# Mutating a minibinder against a DUF1659 domain

The target was a DUF1659 domain-containing protein from Oceanotoga.

Target sequence: MEKEFLERKGKILWKETNEKGKEINKSKTLKVHSEDTEKIAQALQSMKTLTNIEDEEYQILETYKIK

Starting binder sequence: SKKTRKFIKKLRKIFLKRLDKLAEGTESKSEKEDEKELKEFNKIGVKLLRLLKKILKSNLSKKDKRAIRKEMSKYIAILIAANGSSDPIDDVLN

Modelled complex:
Amino acid sequence: MEKEFLERKGKILWKETNEKGKEINKSKTLKVHSEDTEKIAQALQSMKTLTNIEDEEYQILETYKIK
Amino acid sequence: SKKTRKFIKKLRKIFLKRLDKLAEGTESKSEKEDEKELKEFNKIGVKLLRLLKKILKSNLSKKDKRAIRKEMSKYIAILIAANGSSDPIDDVLN
Repeated sequence: MEKEFLERKGKILWKETNEKGKEINKSKTLKVHSEDTEKIAQALQSMKTLTNIEDEEYQILETYKIK
Repeated sequence: SKKTRKFIKKLRKIFLKRLDKLAEGTESKSEKEDEKELKEFNKIGVKLLRLLKKILKSNLSKKDKRAIRKEMSKYIAILIAANGSSDPIDDVLN
């Protein structure tokens, strides 16, 4: 059984607290064609600074089709 | 120059908005729609980089030039990762 690569996304995840003190999960995504983890990380860090996100986590998501 | 800064802020907002749109509907979009959205995203990024590069040629302090180059590097990093290469921005980089 083989798999076929479909897409790669970089994700920034963080939490915000609303007026009532409840934590709300937030995310931002970048669809990427780069395979270089360092370049993807640089892009995600750049997104963080341009959008003033703090206390964030970074993820790379890869999607495959099962053939 | 103040008019240019206001225009750059506007382009930054459009760039970030297009970035969000590019990441959304991957499940609902055809490859042609994705390619079109990436092309539009690249156009905004290139325009931003060209304006920032033009500002670098003006009479600015060393500190101000460094800040602009740092901002340019952020857009460059995002564009390279999104495209998988520097091909869409090579003309601006030279």

All structures and changes in binding described here came from computation, not experiment.

## Helix 3 and its neighbours

Round 1 mutated the binder from I to E at position 78, I to M at 80, A to L at 81 and A to V at 82. The predicted loss was large, and the starting design remained the parent. I78 had rested against target L30, A43, S46 and M47, a mostly nonpolar site likely to disfavor a charge. The variant could not be placed reliably, and no single mutation could be blamed.

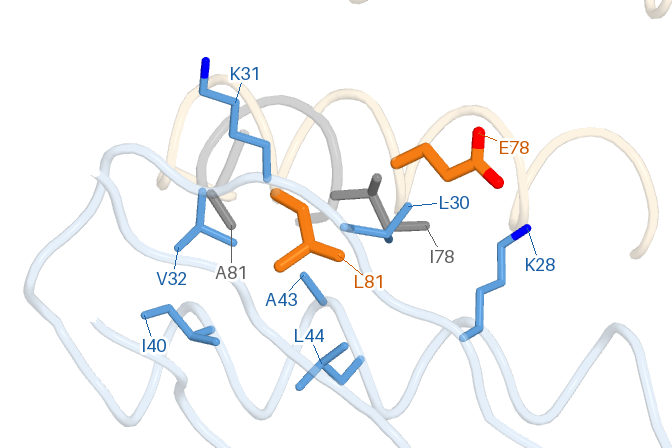
A to L at 81 and I to E at 78 near target L30, V32 and A43, with old side chains gray, new ones orange and target residues blue. Here and below, any dashes link polar atoms that lie close in one sampled model; a bond that most other predictions lack is treated as absent in the text.

Round 2 changed Y to F at position 75, which was expected to hurt and was not kept. Both rings lay against target L50, so the contacts did not explain why removing the hydroxyl mattered.

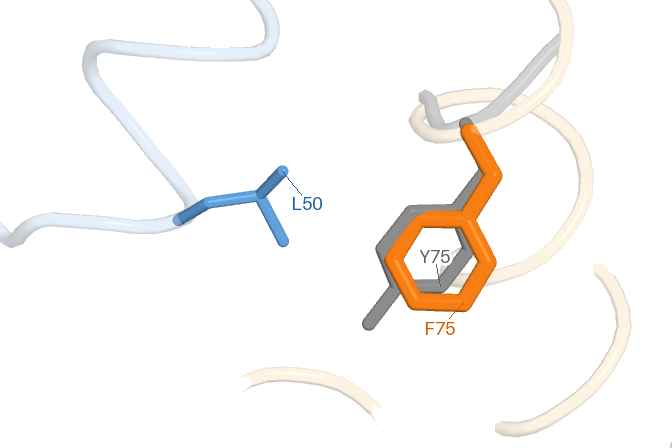
Y to F at 75 beside target L50.

Round 3 combined L to R at position 16, K to M at 74, A to K at 77 and I to R at 78. The modelled interaction got much weaker, with no dependable bound structure. L16 had covered target L50 and T51, A77 had met Q42, and K74 had hydrogen-bonded to T49. Putting charges at nonpolar contacts while removing that bond was probably costly.

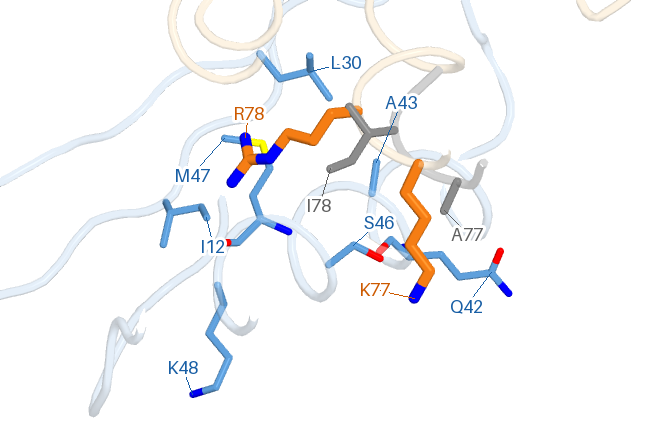
I to R at 78 and A to K at 77, overlaid on the parent's pose near target Q42, A43 and M47.

In round 4, L to E at position 19, A to G at 23, K to R at 74 and I to M at 78 gave a large predicted loss and an uncertain pose. L19 had packed against target L30 and M47, poor partners for a carboxylate. Glycine may also have loosened helix 1 where A23 had met target T29.

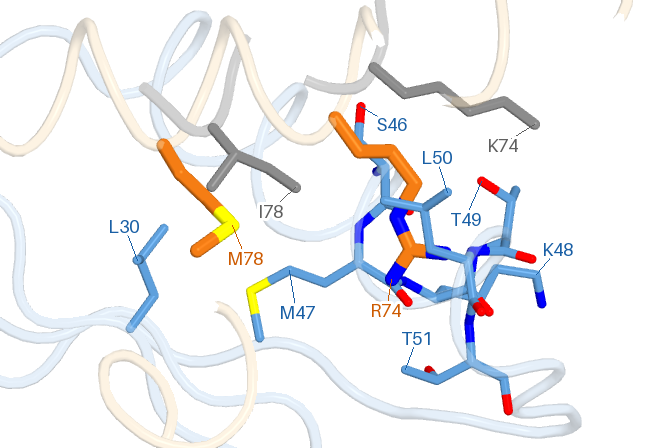
I to M at 78 and K to R at 74, overlaid on the parent's pose near target S46, M47 and T49.

## The target's H33 loop and the helix around S46

Round 5 introduced T to Y at position 26, I to F at 78, A to W at 81 and N to Q at 83. Together they were expected to hurt badly, and no convincing complex emerged. T26 had hydrogen-bonded to target K9, while the backbone of A81 had bonded to the backbone of target H33 and S34. Such a close approach may have left little room for aromatic rings.

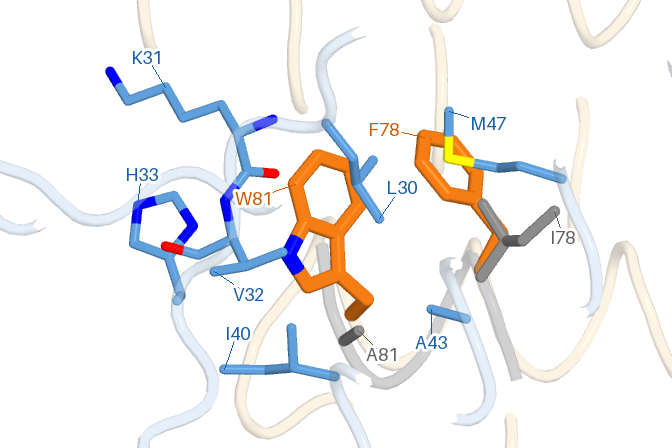
A to W at 81 and I to F at 78, overlaid on the parent's pose near target L30, V32 and A43.

Round 6 tried L to M at position 16, D to G at 34, A to L at 81 and A to S at 82. A large predicted loss followed, without a trustworthy pose. Glycine removed the charge behind D34's salt bridge to target K31, and leucine may have crowded the backbone pairing of binder positions 81 and 82 with the target loop.

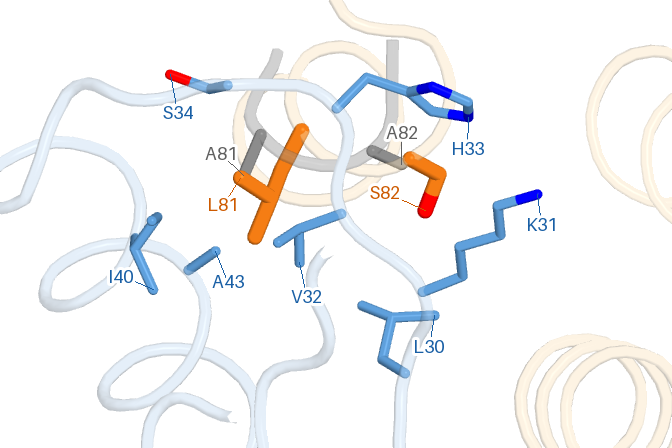
A to L at 81 and A to S at 82 near target V32, H33 and S34.

With L to I at position 16, L to Y at 19, K to E at 74 and G to N at 84, round 7 greatly weakened the modelled interaction. The variant's placement was unresolved. Reshaping both leucines and reversing the charge beside target S46, T49 and L50 could each have contributed.

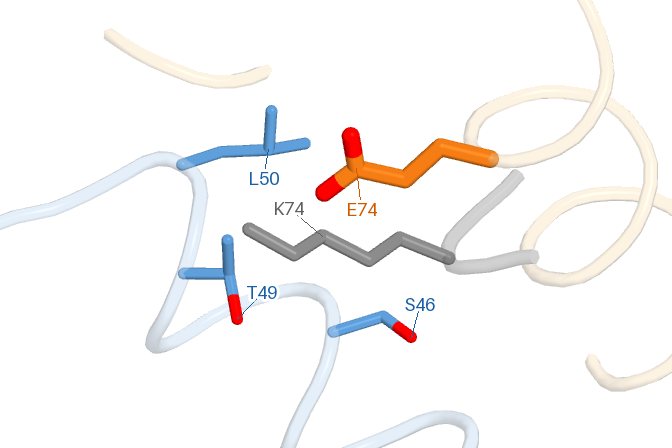
K to E at 74 near target S46, T49 and L50.

Round 8 changed only K to H at position 74. The predicted gain was large, and this design became the parent. Like lysine, histidine packed against target S46, T49 and L50, but its hydrogen bond went to S46 instead of T49. A compact, less flexible ring may have suited this partly polar surface better. Elsewhere, binder F15 gained contact with target L50, while A23 eased away from target T29.

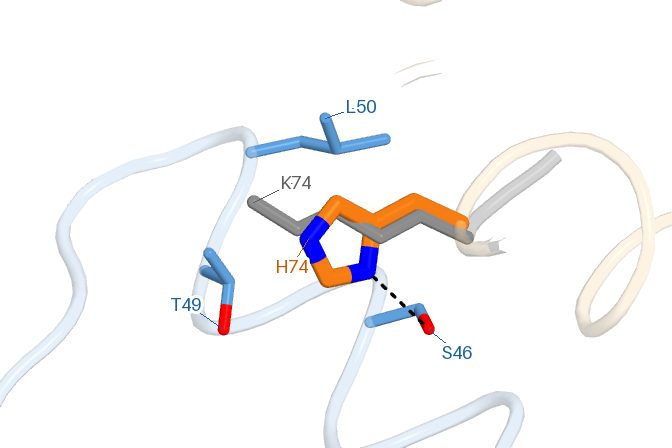
K to H at 74 near target S46, T49 and L50.

Round 9 made T to V at position 26, E to V at 27, I to V at 78 and A to G at 81. These were expected to hurt greatly, and no clear binding arrangement was found. T26 and E27 had little target contact in this parent. Suspicion fell more on the shortened side chain at 78, facing target A43, S46 and M47, and the added flexibility at 81.

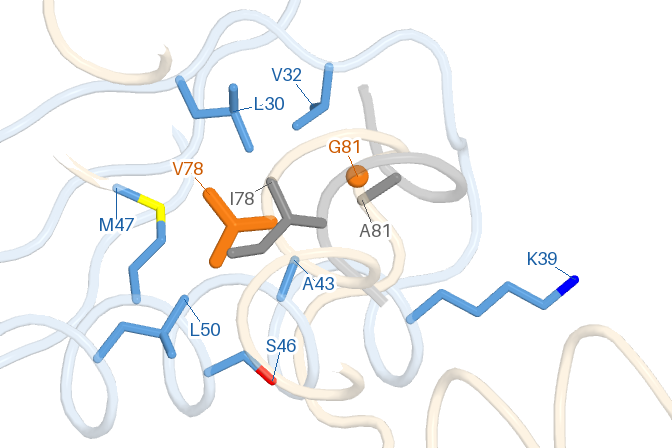
A to G at 81 and I to V at 78, overlaid on the parent's pose near target V32, A43 and M47.

## Helix 1 and the loop after helix 3

Round 10, R to Q at position 12, brought a predicted loss. Arginine had lain against target L50, probably using its long hydrocarbon stem, whereas the shorter glutamine only grazed it. Binder F15 also lost L50, and new contacts with target E7, T29 and L30 evidently did not compensate.

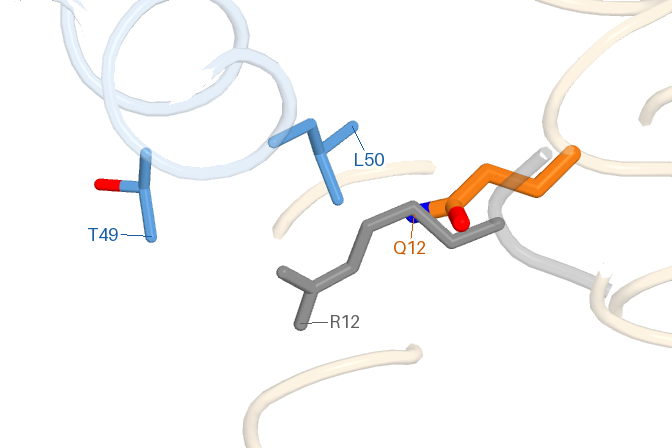
R to Q at 12 near target T49 and L50.

In round 11, I to K at position 14 made the modelled interaction far weaker. Neither residue touched the target consistently, yet the pose shifted: binder R12 and F15 lost target L50, and L16 lost target T51. Isoleucine may have helped hold helix 1 in place, an indirect way to support an interface.

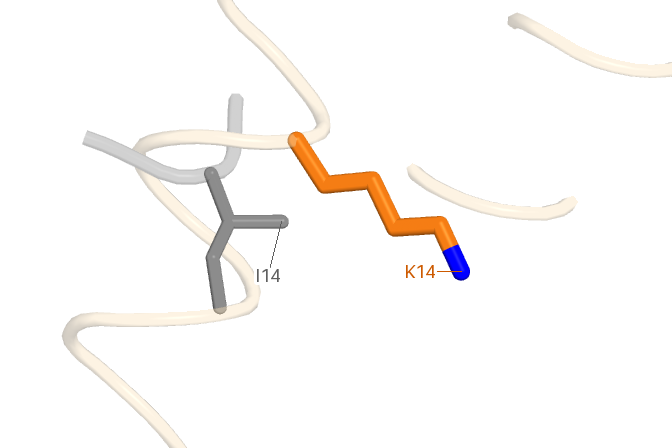
I to K at 14, with no target residue close enough to show.

Round 12 combined R to K at position 12, L to E at 22, I to E at 78 and A to L at 81. The predicted loss was large, with no credible pose. L22 had only brushed target L30, but the mutations at 78 and 81 repeated those of round 1, again suggesting misplaced charge or bulk.

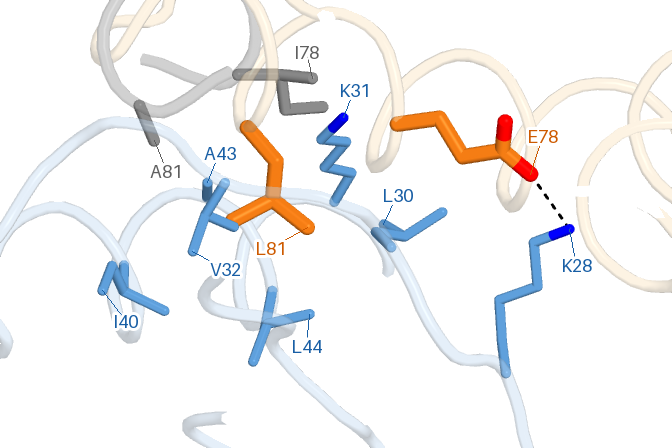
A to L at 81 and I to E at 78 near target L30, V32 and A43.

Round 13 changed G to L at position 84 and was expected to hurt severely. Glycine had skimmed target H33 and S34, while leucine made no lasting contact. Binder A82 lost its backbone bond to target H33, and L19 lost target M47, despite gains that included a salt bridge from binder E37 to target K31. The loop may have needed a backbone shape that glycine adopts easily.

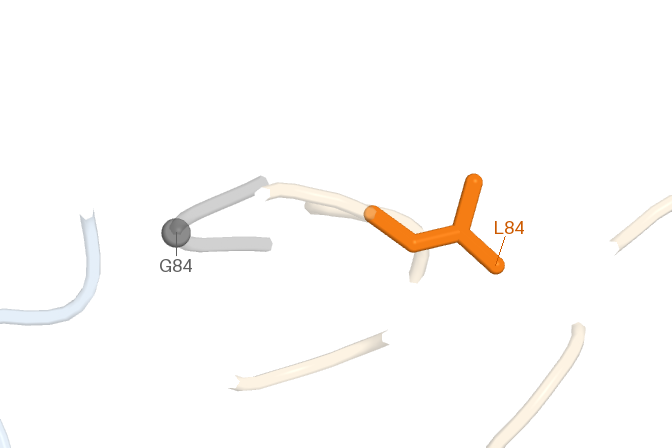
G to L at 84, with the parent overlaid on the new pose and no target residue close enough to show.

Round 14 brought R to H at position 12, L to W at 19, E to R at 71 and A to S at 81. The modelled interaction weakened sharply, and the binder's position became uncertain. Histidine may have fallen short of target L50, and tryptophan may have been too large where L19 had met target M47.

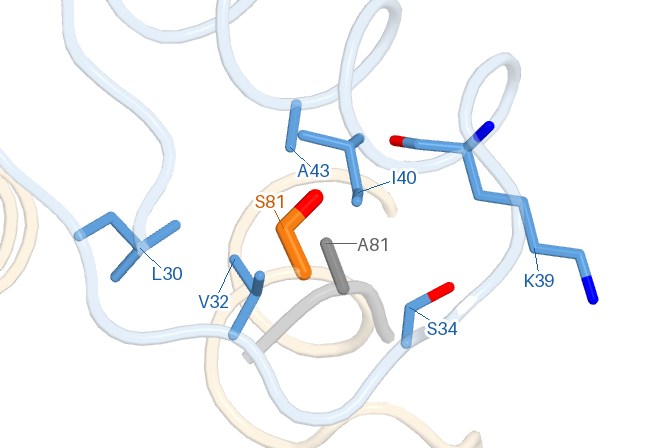
A to S at 81, overlaid on the parent's pose near target V32, S34 and I40.

## The target's L50 patch and nearby strand

Round 15 made F to Y at position 15, L to T at 19, I to T at 78 and A to L at 81, for a large predicted loss. No reliable complex was obtained. F15 had covered target L50, and both L19 and I78 had touched target M47, so the added hydroxyls plausibly spoiled nonpolar packing.

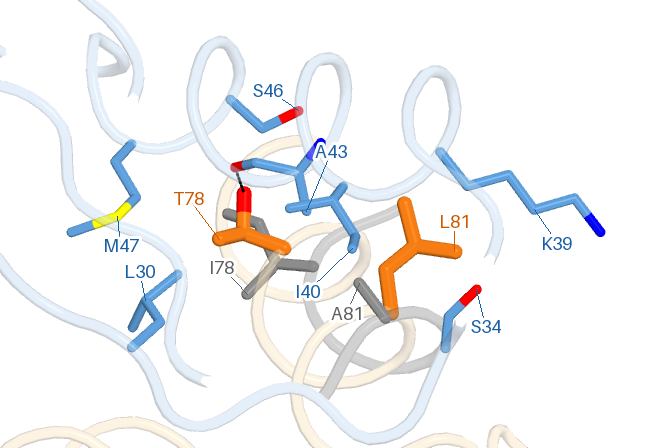
A to L at 81 and I to T at 78 near target I40, A43 and M47.

In round 16, R to A at position 12 was expected to hurt greatly, and no pose could be trusted. Alanine lacked the reach that had brought arginine to target L50. Together with the milder loss for glutamine, this suggested that length mattered, although charge could also have played a part.

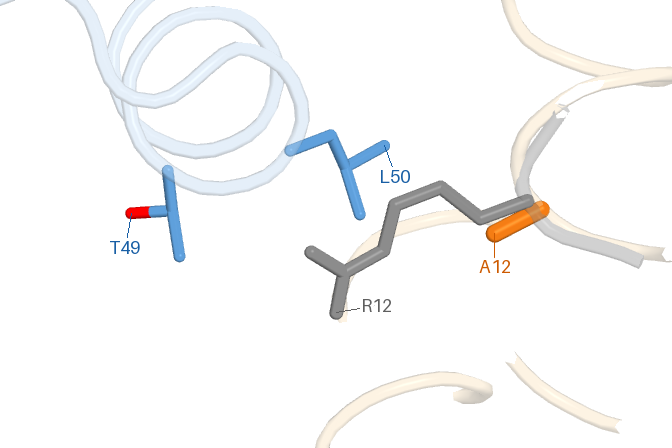
R to A at 12, overlaid on the parent's pose near target T49 and L50.

Round 17 combined F to W at position 15, L to V at 16, A to G at 23 and T to I at 26. The modelled interaction got much weaker. Packing by positions 15 and 16 on target L50, and by 16 on T51, dwindled to glancing contact, the likeliest cause. Positions 23 and 26 had little target contact before or after.

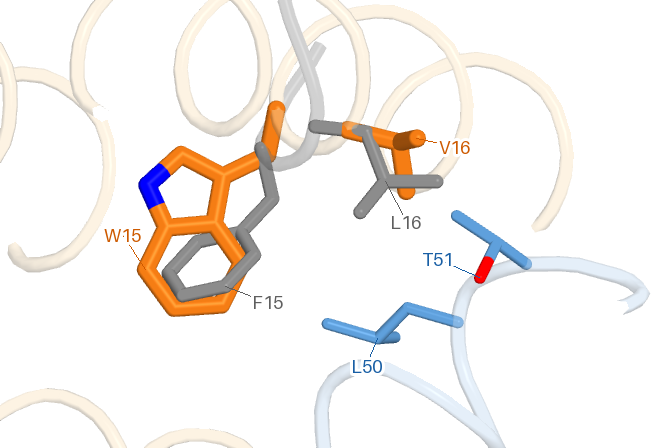
L to V at 16 and F to W at 15 near target L50 and T51.

Round 18 tested L to F at position 16, and the predicted loss was large. Phenylalanine still lay on target L50 and T51, but binder F15 lost L50, even as L19 and A23 gained target L30 and T29. The bigger ring may have displaced its neighbour.

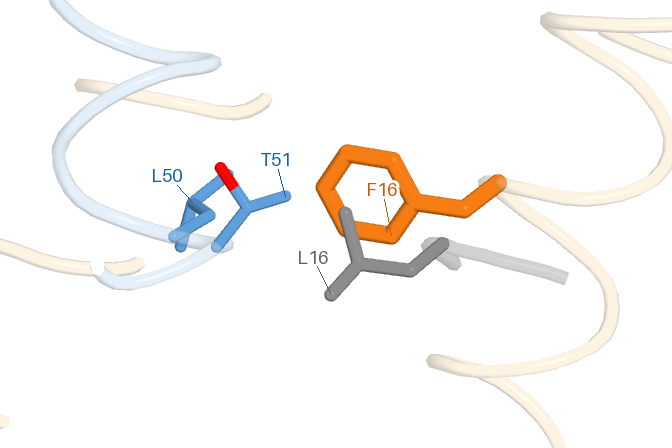
L to F at 16 near target L50 and T51.

Round 19 introduced A to V at position 23, D to Y at 34, L to R at 38 and A to V at 82. The set was expected to help and became the parent. V23 packed on target K28, where alanine had only brushed T29. Y34 traded the salt bridge to target K31 for packing on K31 and H33, while position 38 still just grazed H33. V82 kept the backbone pairing with target H33, added another hydrogen bond to it and reached L30. Broader packing probably helped, but no mutation was isolated, and V82 had also been part of the losing set in round 1.

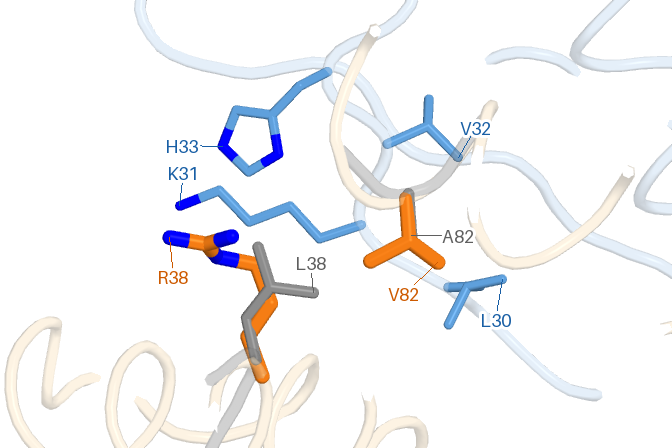
A to V at 82 and L to R at 38 near target L30, K31, V32 and H33.

## What the target favored

The round 19 design was the best overall, with a confidently modelled interface and a large predicted gain over the start. It carried H74 together with V23, Y34, R38 and V82.

Final binder sequence: SKKTRKFIKKLRKIFLKRLDKLVEGTESKSEKEYEKERKEFNKIGVKLLRLLKKILKSNLSKKDKRAIRKEMSHYIAILIAVNGSSDPIDDVLN

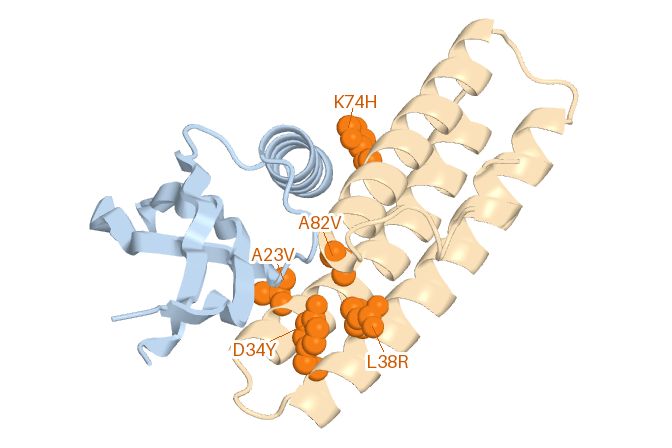
The final complex, with the target pale blue, the binder pale orange and side chains that differ from the start as orange spheres.

The predictions favored close cover of target L50 by binder R12, F15, L16, H74 and Y75. That meant a long side chain at 12, leucine rather than phenylalanine at 16, and tyrosine rather than phenylalanine at 75. The clearest single gain came from histidine at 74, hydrogen-bonded to target S46.

Along the target's strand and loop, the predictions favored nonpolar packing from binder L19, V23, Y34 and V82, alongside a salt bridge from D20 to target K28 and backbone bonds from positions 81 and 82 to target H33. Binder I78, against target A43, S46 and M47, seemed best left as a branched hydrophobic residue, and A81 as a small one. Every variant altering 19, 78 or 81 fared much worse, though always with other mutations present.

The predictions argued against adding charge or bulk at those close contacts, shortening R12, or putting lysine at 14 or leucine at 84, where even residues with little or no target contact appeared to support the interface.